Reading a minibinder interface on a bacterial DUF2848 protein

A leucine in a neighbourhood full of aspartates is the most distinctive residue of this site on the target, a bacterial DUF2848 domain-containing protein. A 68-residue minibinder faces the site with two helices and some loop residues. All structures and binding outcomes here come from computation, not measurement.

Target sequence: MKGVGIVKFKVLAKSGEEKIIDFVPKHIINAGYTGRDQAAVQAHIDELKEEGIPAPDKTPVYFVKFIDKITQSGGFEVLDETDHSGEAEFALFFDKDEIYVGVGSDHTDRKLETVDIPKAKQIYPNTISKELWKLSDVIDHWDDITLRSWIKVDGERKLFQEAKLTAMLDAADLVERAKKLLCDPNDTEGLVLYSGTVASLFKADYSPYFETELEDPILGRRLGNVYEMTCKSSWYKGN

Starting binder: GAYERLESEAQYQATVKMLATYQERLADVQAKVARKGSATELERGFIRHLKRSIAEFKRLIADYEARQ

Folding the sequences together gives this model.
């Protein structure tokens, strides 16, 4: 499979044990409209449709991402400074009898999504932390965990997203929903599932910097992922 | 949970649906474990989480119905 490599992770167990794994992605799914309160999600969809704004008939929505569209590199190139942004998400990595949890971003091009969402999802990679947690270590206190992101505005780091994981479908529910999408629900080895995102605290246009975090206050630890964007418009004027 | 207390019919109906969904998911995990004869650490965690969620949904539903 061209462009697909082994993704190396450090798994941080609650026992304090650290283990290196080599993960081979086989399928990547990005979920959306994954709010925990699905009645509120449906009400919002109904409002959009009444206003003539496109909205899905069913939620959550699920988009396949090509398996080479995941990165730990700390950055990637963008064409310009318009209509794209990071979206903080937790991600689930299915490996045998365990599911690992990471934090990263579904970097999204809002303009391309008005044209063709499935194809728009392929332009930027998903980003992911170098460290993972075992889902079995955190599922008992899932709702105590906080997802955050930061961007830079005028060179200053600002908190952009912050919500407890109660804002989204929990991992046990999301896992079972994802399995129903598969032709064989047991064919989960190498599946990667991005959770959907939470509302931002303010609207922003462009930031060359995006940082994500999961904080587990029960075990007293954090996962993080940072990436920077290099804009080609500073090098290439185009046609 | 998403709610501390159910405040509307919409929240109530969503919680009733969530309860049924979680009961189904719990039954599915338990059936898989029974068929295998053992549970993995993750499966045990899912069972605990689902049971706790079901109990909370039942509490919320009972509270709402008592106020009607």
């Amino acid at each position: 499979m061209k462009g697909v490599g082994i993704v190396k992770f450090k798994v941080l167990a609650k026992s304090g044990e650290e283990k290196i794994i080599d993960f081979v992605p086989k399928h990547i799914i990005n979920a959306g409209y994954t709010g925990r309160d699905q009645a509120a999600v449906q009400a919002h969809i109904d409002e959009l449709k009444e206003e003539g704004i496109p909205a899905p008939d069913k939620t959550p929505v699920y988009f396949v991402k090509f398996i080479d569209k995941i990165t730990q590199s700390g950055g990637f190139e963008v064409l310009d400074e318009t209509d794209h942004s990071g979206e903080a998400e937790f991600a689930l990595f299915f490996d045998k009898d365990e599911i690992y949890v990471g934090v990263g971003s579904d970097h999204t091009d809002r303009k391309l999504e008005t044209v063709d969402i499935p194809k728009a999802k392929q332009i930027y990679p998903n980003t992911i932390s170098k460290e993972l947690w075992k889902l079995s270590d955190v599922i008992d206190h899932w709702d105590d965990i906080t997802l955050r992101s930061w961007i830079k505005v005028d060179g200053e780091r600002k908190l952009f997203q912050e919500a407890k994981l109660t804002a989204m479908l929990d991992a046990a529910d999301l896992v079972e929903r994802a399995k129903k999408l598969l032709c064989d629900p047991n064919d989960t080895e190498g599946l990667v599932l991005y959770s959907g995102t939470v509302a931002s605290l303010f609207k922003a246009d462009y930031s060359p910097y995006f940082e994500t975090e999961l904080e587990d206050p029960i075990l007293g630890r954090r996962l993080g992922n940072v990436y920077e964007m290099t804009c080609k418009s500073s090098w290439y004027k185009g046609n | 949970g998403a709610y501390e207390r159910l405040e509307s019919e919409a929240q109530y109906q969503a919680t009733v649906k969530m309860l049924a969904t979680y009961q189904e998911r719990l039954a599915d995990v338990q059936a898989k474990v029974a068929r295998k004869g053992s549970a993995t650490e993750l499966e045990r965690g899912f069972i605990r989480h689902l049971k706790r969620s079901i109990a909370e949904f039942k509490r919320l539903i009972a509270d709402y119905e008592a106020r009607q």

Each round edits the current lead, meaning the best-ranked binder so far, and is judged against it.

Round 1 is L42->E, and its predicted effect on binding is a large reduction. Binder L42, on helix 2, nestles among target E98, I99, L135 and S136. With glutamate there, the model finds no reliable placement for the binder, plausibly because a negative charge suits neither the greasy side chains nor the neighbouring acid.

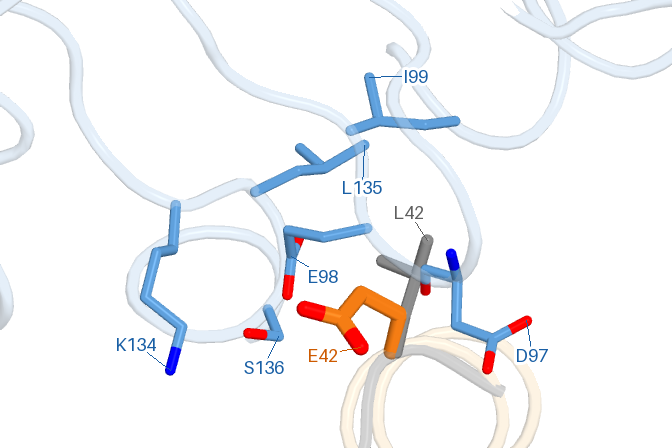
L42->E laid onto the earlier pose near target E98, I99 and L135, with the old side chain gray, the new one orange and target residues blue. The close-ups each come from a single predicted structure, whose polar contacts are dashed; a bond that most other predictions lack is treated as absent in the text.

Round 2 is H49->Q/R52->E, and the modelled interaction suffers badly. In the lead's helix 2, H49 touches target I139 and hydrogen-bonds to target D170, while R52 hydrogen-bonds to the target backbone at D140. The variant has no dependable pose. Repulsion between the new glutamate and target D140 is a reasonable suspect, but the edits cannot be separated.

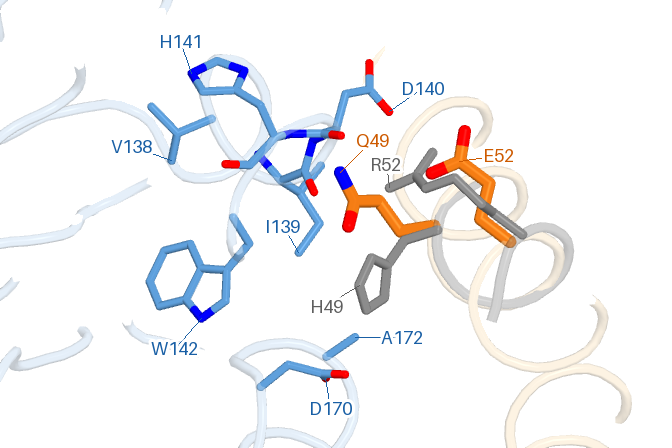
H49->Q/R52->E laid onto the earlier pose near target I139, D140 and D170.

In round 3, incorporating G45->P is expected to reduce affinity sharply. Binder G45 only grazes target I139 and D140, yet the variant no longer docks convincingly. Proline lacks the backbone hydrogen-bond donor a helix needs, so it probably distorts helix 2.

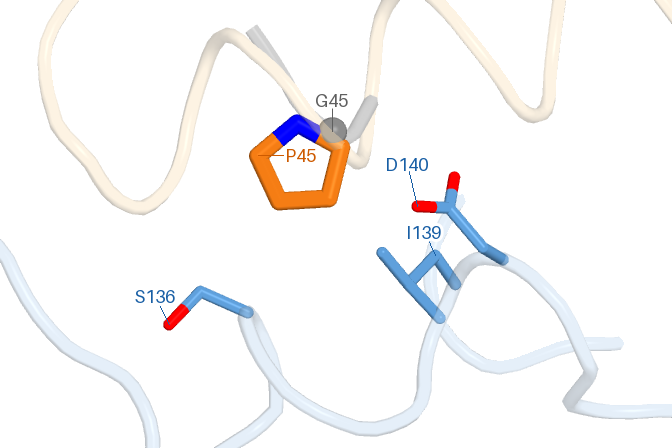
G45->P laid onto the earlier pose near target S136, I139 and D140.

Given A14->I/H49->N in round 4, the binder is predicted to bind far worse. Binder A14, on helix 1, just brushes target A39, while binder H49 engages target I139 and D170. Isoleucine may crowd the first spot, or asparagine may fall short at the second. With paired edits and no trustworthy pose, the cause stays open.

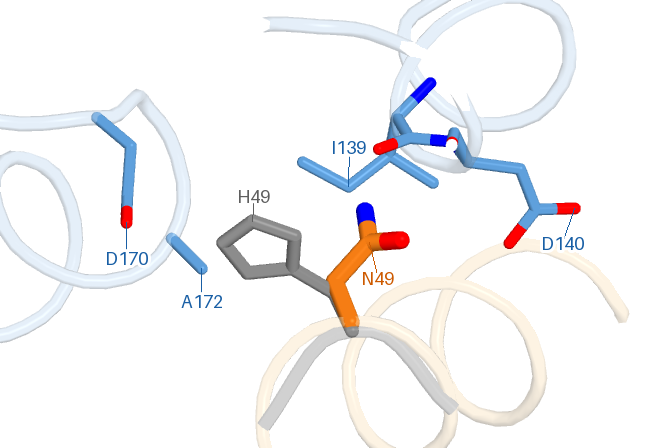
H49->N laid onto the earlier pose near target I139, D170 and A172.

Round 5 is H49->F, which does essentially nothing to predicted binding. Phenylalanine gives up the hydrogen bond to target D170 but still touches it and I139, and reaches target W142 and D143. The binder shifts, gaining helix 1 contacts with target R36 and D170 while its A2 and Y3 let go of target R36 and D37. These changes may cancel, and the starting design remains the current lead.

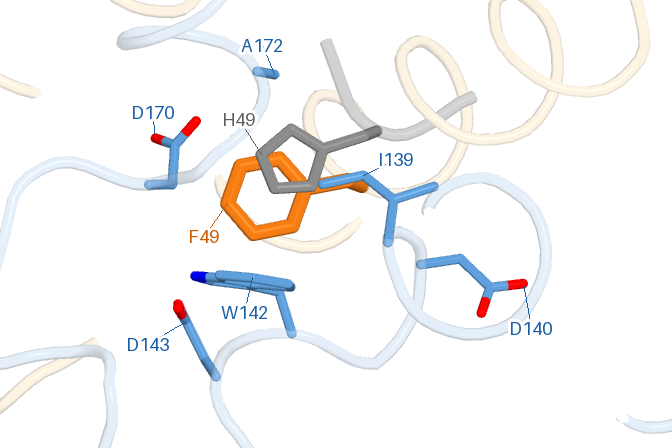
H49->F with target I139, W142, D143 and D170.

Round 6 is L42->D, and the computed interaction suffers heavily. The leucine's seat against target I99 and L135 gives way to no clear docking at all. Acids of both lengths fare alike, suggesting that this patch needs a nonpolar partner.

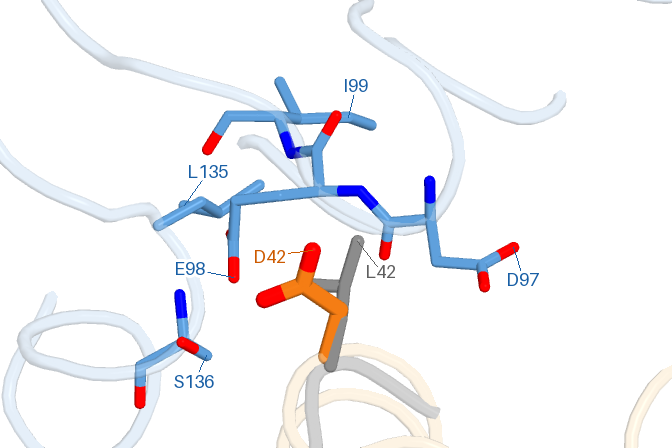
L42->D laid onto the earlier pose near target E98, I99 and L135.

In round 7, incorporating E41->Q is predicted to leave affinity about where it is. Glutamine keeps the helix 2 contact with target S136, dropping both a salt bridge to target K134 and a close approach to the like-charged D137. Binder R52 also gains a salt bridge to target D140. It looks like an even trade, and the edit is not kept.

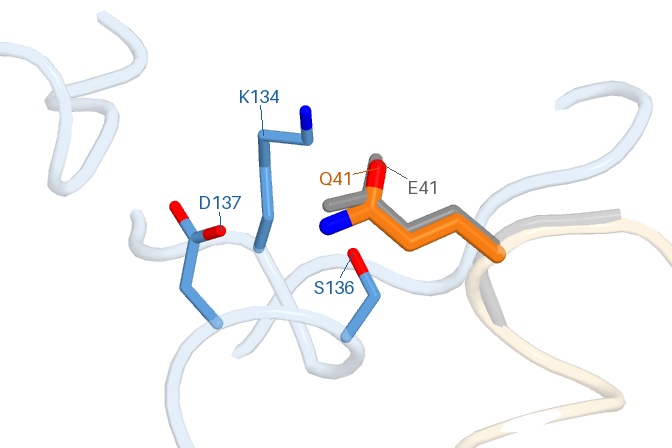
E41->Q with target K134, S136 and D137.

Given Y22->F/T40->R in round 8, the binder is expected to bind better. On helix 1, F22 still rests against target D173 but lacks the tyrosine's hydrogen bond to target D170. In the loop before helix 2, R40 keeps threonine's contact with target D97 and adds a salt bridge, a natural match for that acid. Binder H49 also picks up target A172. This round alone cannot divide the credit, and both edits enter the current lead.

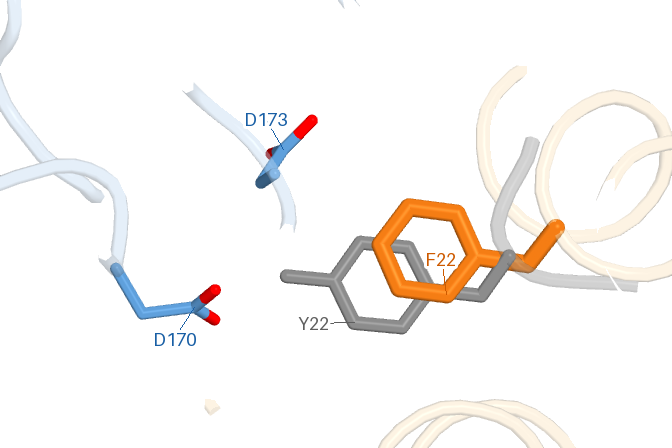
Y22->F with target D170 and D173.

Round 9 is E41->Y/F46->L, and its predicted effect is to reduce binding. Binder Y41 spreads over target L135, S136 and I139 but forfeits the K134 salt bridge. Further along helix 2, F46 covers target L135, I139 and A172, whereas the smaller leucine meets A172 and E176. The pose shifts, taking binder F22 off target D173. Losing the ring may loosen the nonpolar fit, though either edit could be responsible.

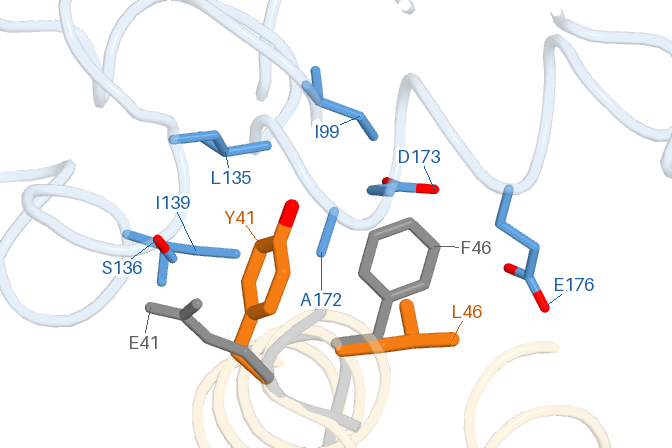
E41->Y/F46->L near target L135, S136, I139 and A172, with the old binder laid onto the new pose.

Round 10 is F22->Y, and the modelled interaction suffers. Tyrosine keeps the contact with target D173 and regains its hydrogen bond to D170, but binder K32 moves near the like-charged target K179, and binder E41 loses its salt bridge. Because R40 stays in place, this isolates a benefit from F22. Perhaps the hydrogen bond does not repay stripping water from the hydroxyl.

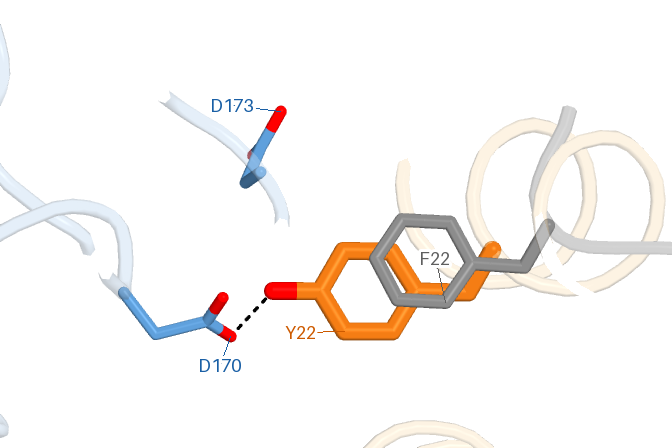
F22->Y with target D170 and D173.

In round 11, incorporating Y3->K is predicted to cut affinity severely. In the binder's N-terminal loop, Y3 lies against target D37 and hydrogen-bonds to it. Lysine makes no lasting contact, and binder A2 loses target R36 and D37 too. An opposite charge looks attractive beside an aspartate, but the tyrosine seems to hold this loop down in a way flexible lysine cannot.

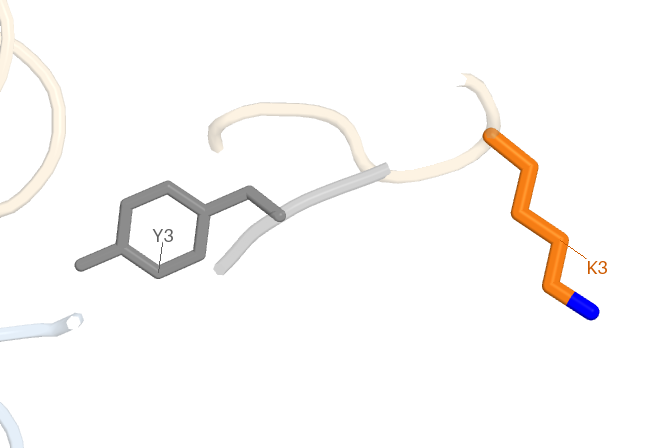
Y3->K with the old binder laid onto the new pose and no target residue near enough to draw.

Given L50->F in round 12, the binder is predicted to bind better. Its L50, on helix 2, has no consistent contact with the target, while phenylalanine reaches target A172. Binder R25 also settles against target D173, although binder F46 leaves target I139. The larger ring probably fills space beside the small alanine, and F50 joins the current lead.

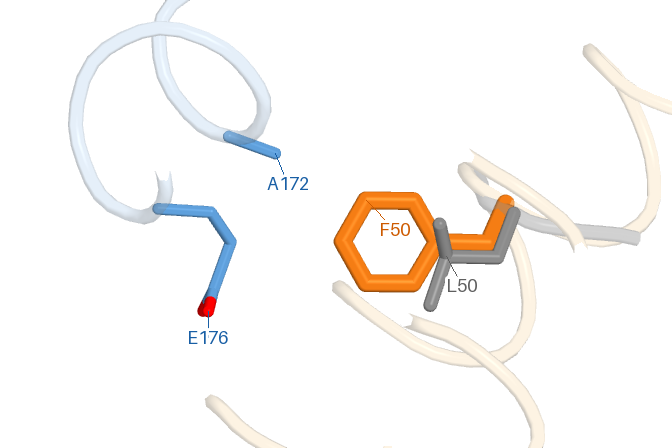
L50->F with target A172 and E176.

Round 13 is L42->P/R48->Y, and its effect on computed binding is a steep drop, with no credible pose. The edits remove both the leucine facing target I99 and L135 and the helix 2 arginine that pairs with target D140. The earlier results at binder position 42 make proline a suspect, but the lost charge could matter too.

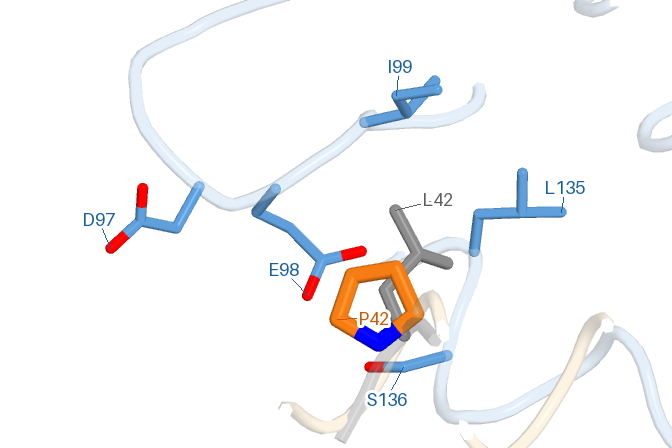
L42->P laid onto the earlier pose near target I99, L135 and S136.

Round 14 is F50->I, and the predicted interaction suffers. The contact with target A172 disappears, binder R25 eases off target D173, and binder F46 returns to target I139, undoing the changes of round 12. Leucine and isoleucine both trail phenylalanine, so being hydrophobic is apparently not enough without the ring's reach.

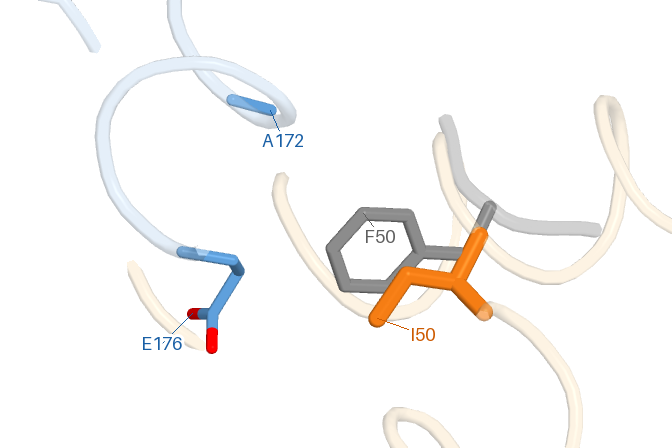
F50->I with target A172 and E176.

In round 15, incorporating A2->V is not expected to alter affinity appreciably. Either residue in this binder loop touches target R36 and D37. The extra methyl groups find no new partner, so alanine stays.

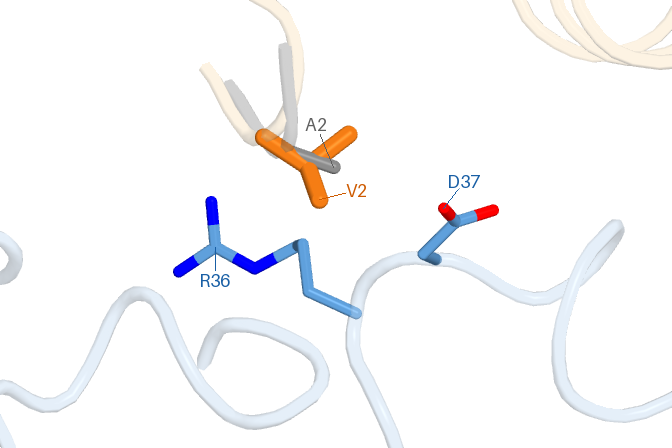
A2->V with target R36 and D37.

Given R25->F in round 16, the binder is modelled to bind better. On helix 1, R25 touches target D173 and E176 and forms a salt bridge with D173, but sits near the positive target R177. Phenylalanine lies across all three plus target K180, likely using their carbon stems while avoiding repulsion. Binder A14 now meets target Q38 and A39, and binder Y3 hydrogen-bonds to the A39 backbone, though binder E41 loses its salt bridge. F25 enters the current lead.

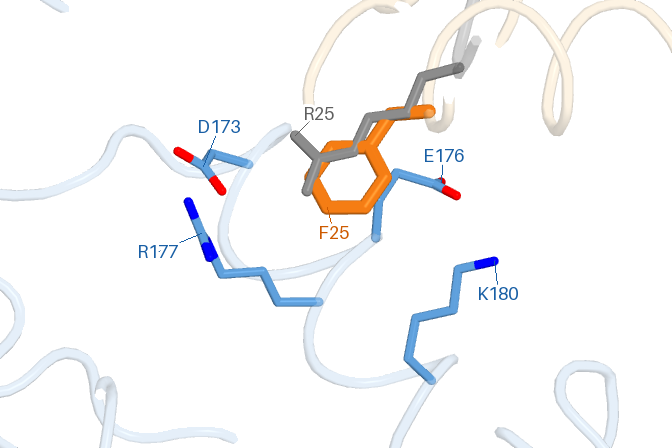
R25->F with target D173, E176, R177 and K180.

Round 17 is R40->T/H49->F, which does essentially nothing to predicted binding. Binder T40 touches target D97 without the salt bridge, and binder F49 touches target D170 and A172 without the hydrogen bond, while neighbouring rings rearrange their contacts. Since H49->F is also neutral in round 5, the R40 salt bridge may contribute little, although compensation is possible. Neither edit is kept.

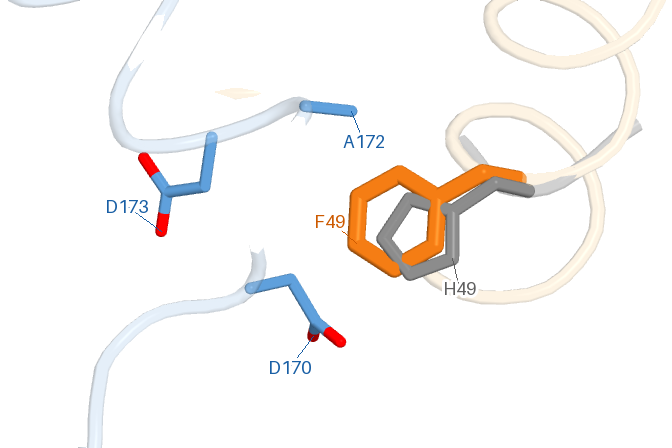
H49->F with target D170, A172 and D173.

The best design overall is the round 16 lead, which carries Y22->F/R25->F/T40->R/L50->F and is predicted to bind far better than the start, with a confidently modelled interface.

Its sequence: GAYERLESEAQYQATVKMLATFQEFLADVQAKVARKGSARELERGFIRHFKRSIAEFKRLIADYEARQ

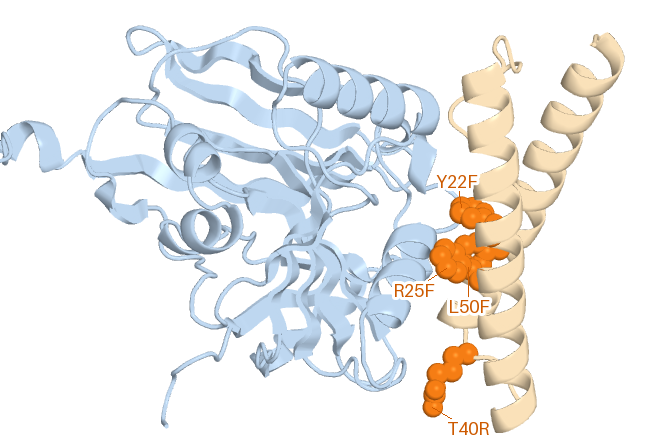
The whole final complex, with the target pale blue, the binder pale orange and side chains that differ from the start as orange spheres.

So what does this target want? The predictions favor a nonpolar face on binder helix 2: L42 against target I99 and L135, F46 against target L135, A172 and V175, and a ring at binder position 50 reaching target A172 and E176. On helix 1 they favor phenylalanine over tyrosine at 22 and over arginine at 25, lying along the charged target helix from D173 to K180. They also favor keeping binder Y3 on target D37.

Around that core, binder R48 and R52 pair with target D140, and binder R40 with target D97, though none is tested alone. Binder position 49 accepts histidine or phenylalanine, 41 glutamate or glutamine, and 2 alanine or valine. The predictions argue against acids at binder position 42, proline in helix 2, lysine at 3 and branched aliphatic side chains at 50. Although this surface is highly charged, a well-placed ring often fares at least as well in the models as a hydrogen bond or salt bridge.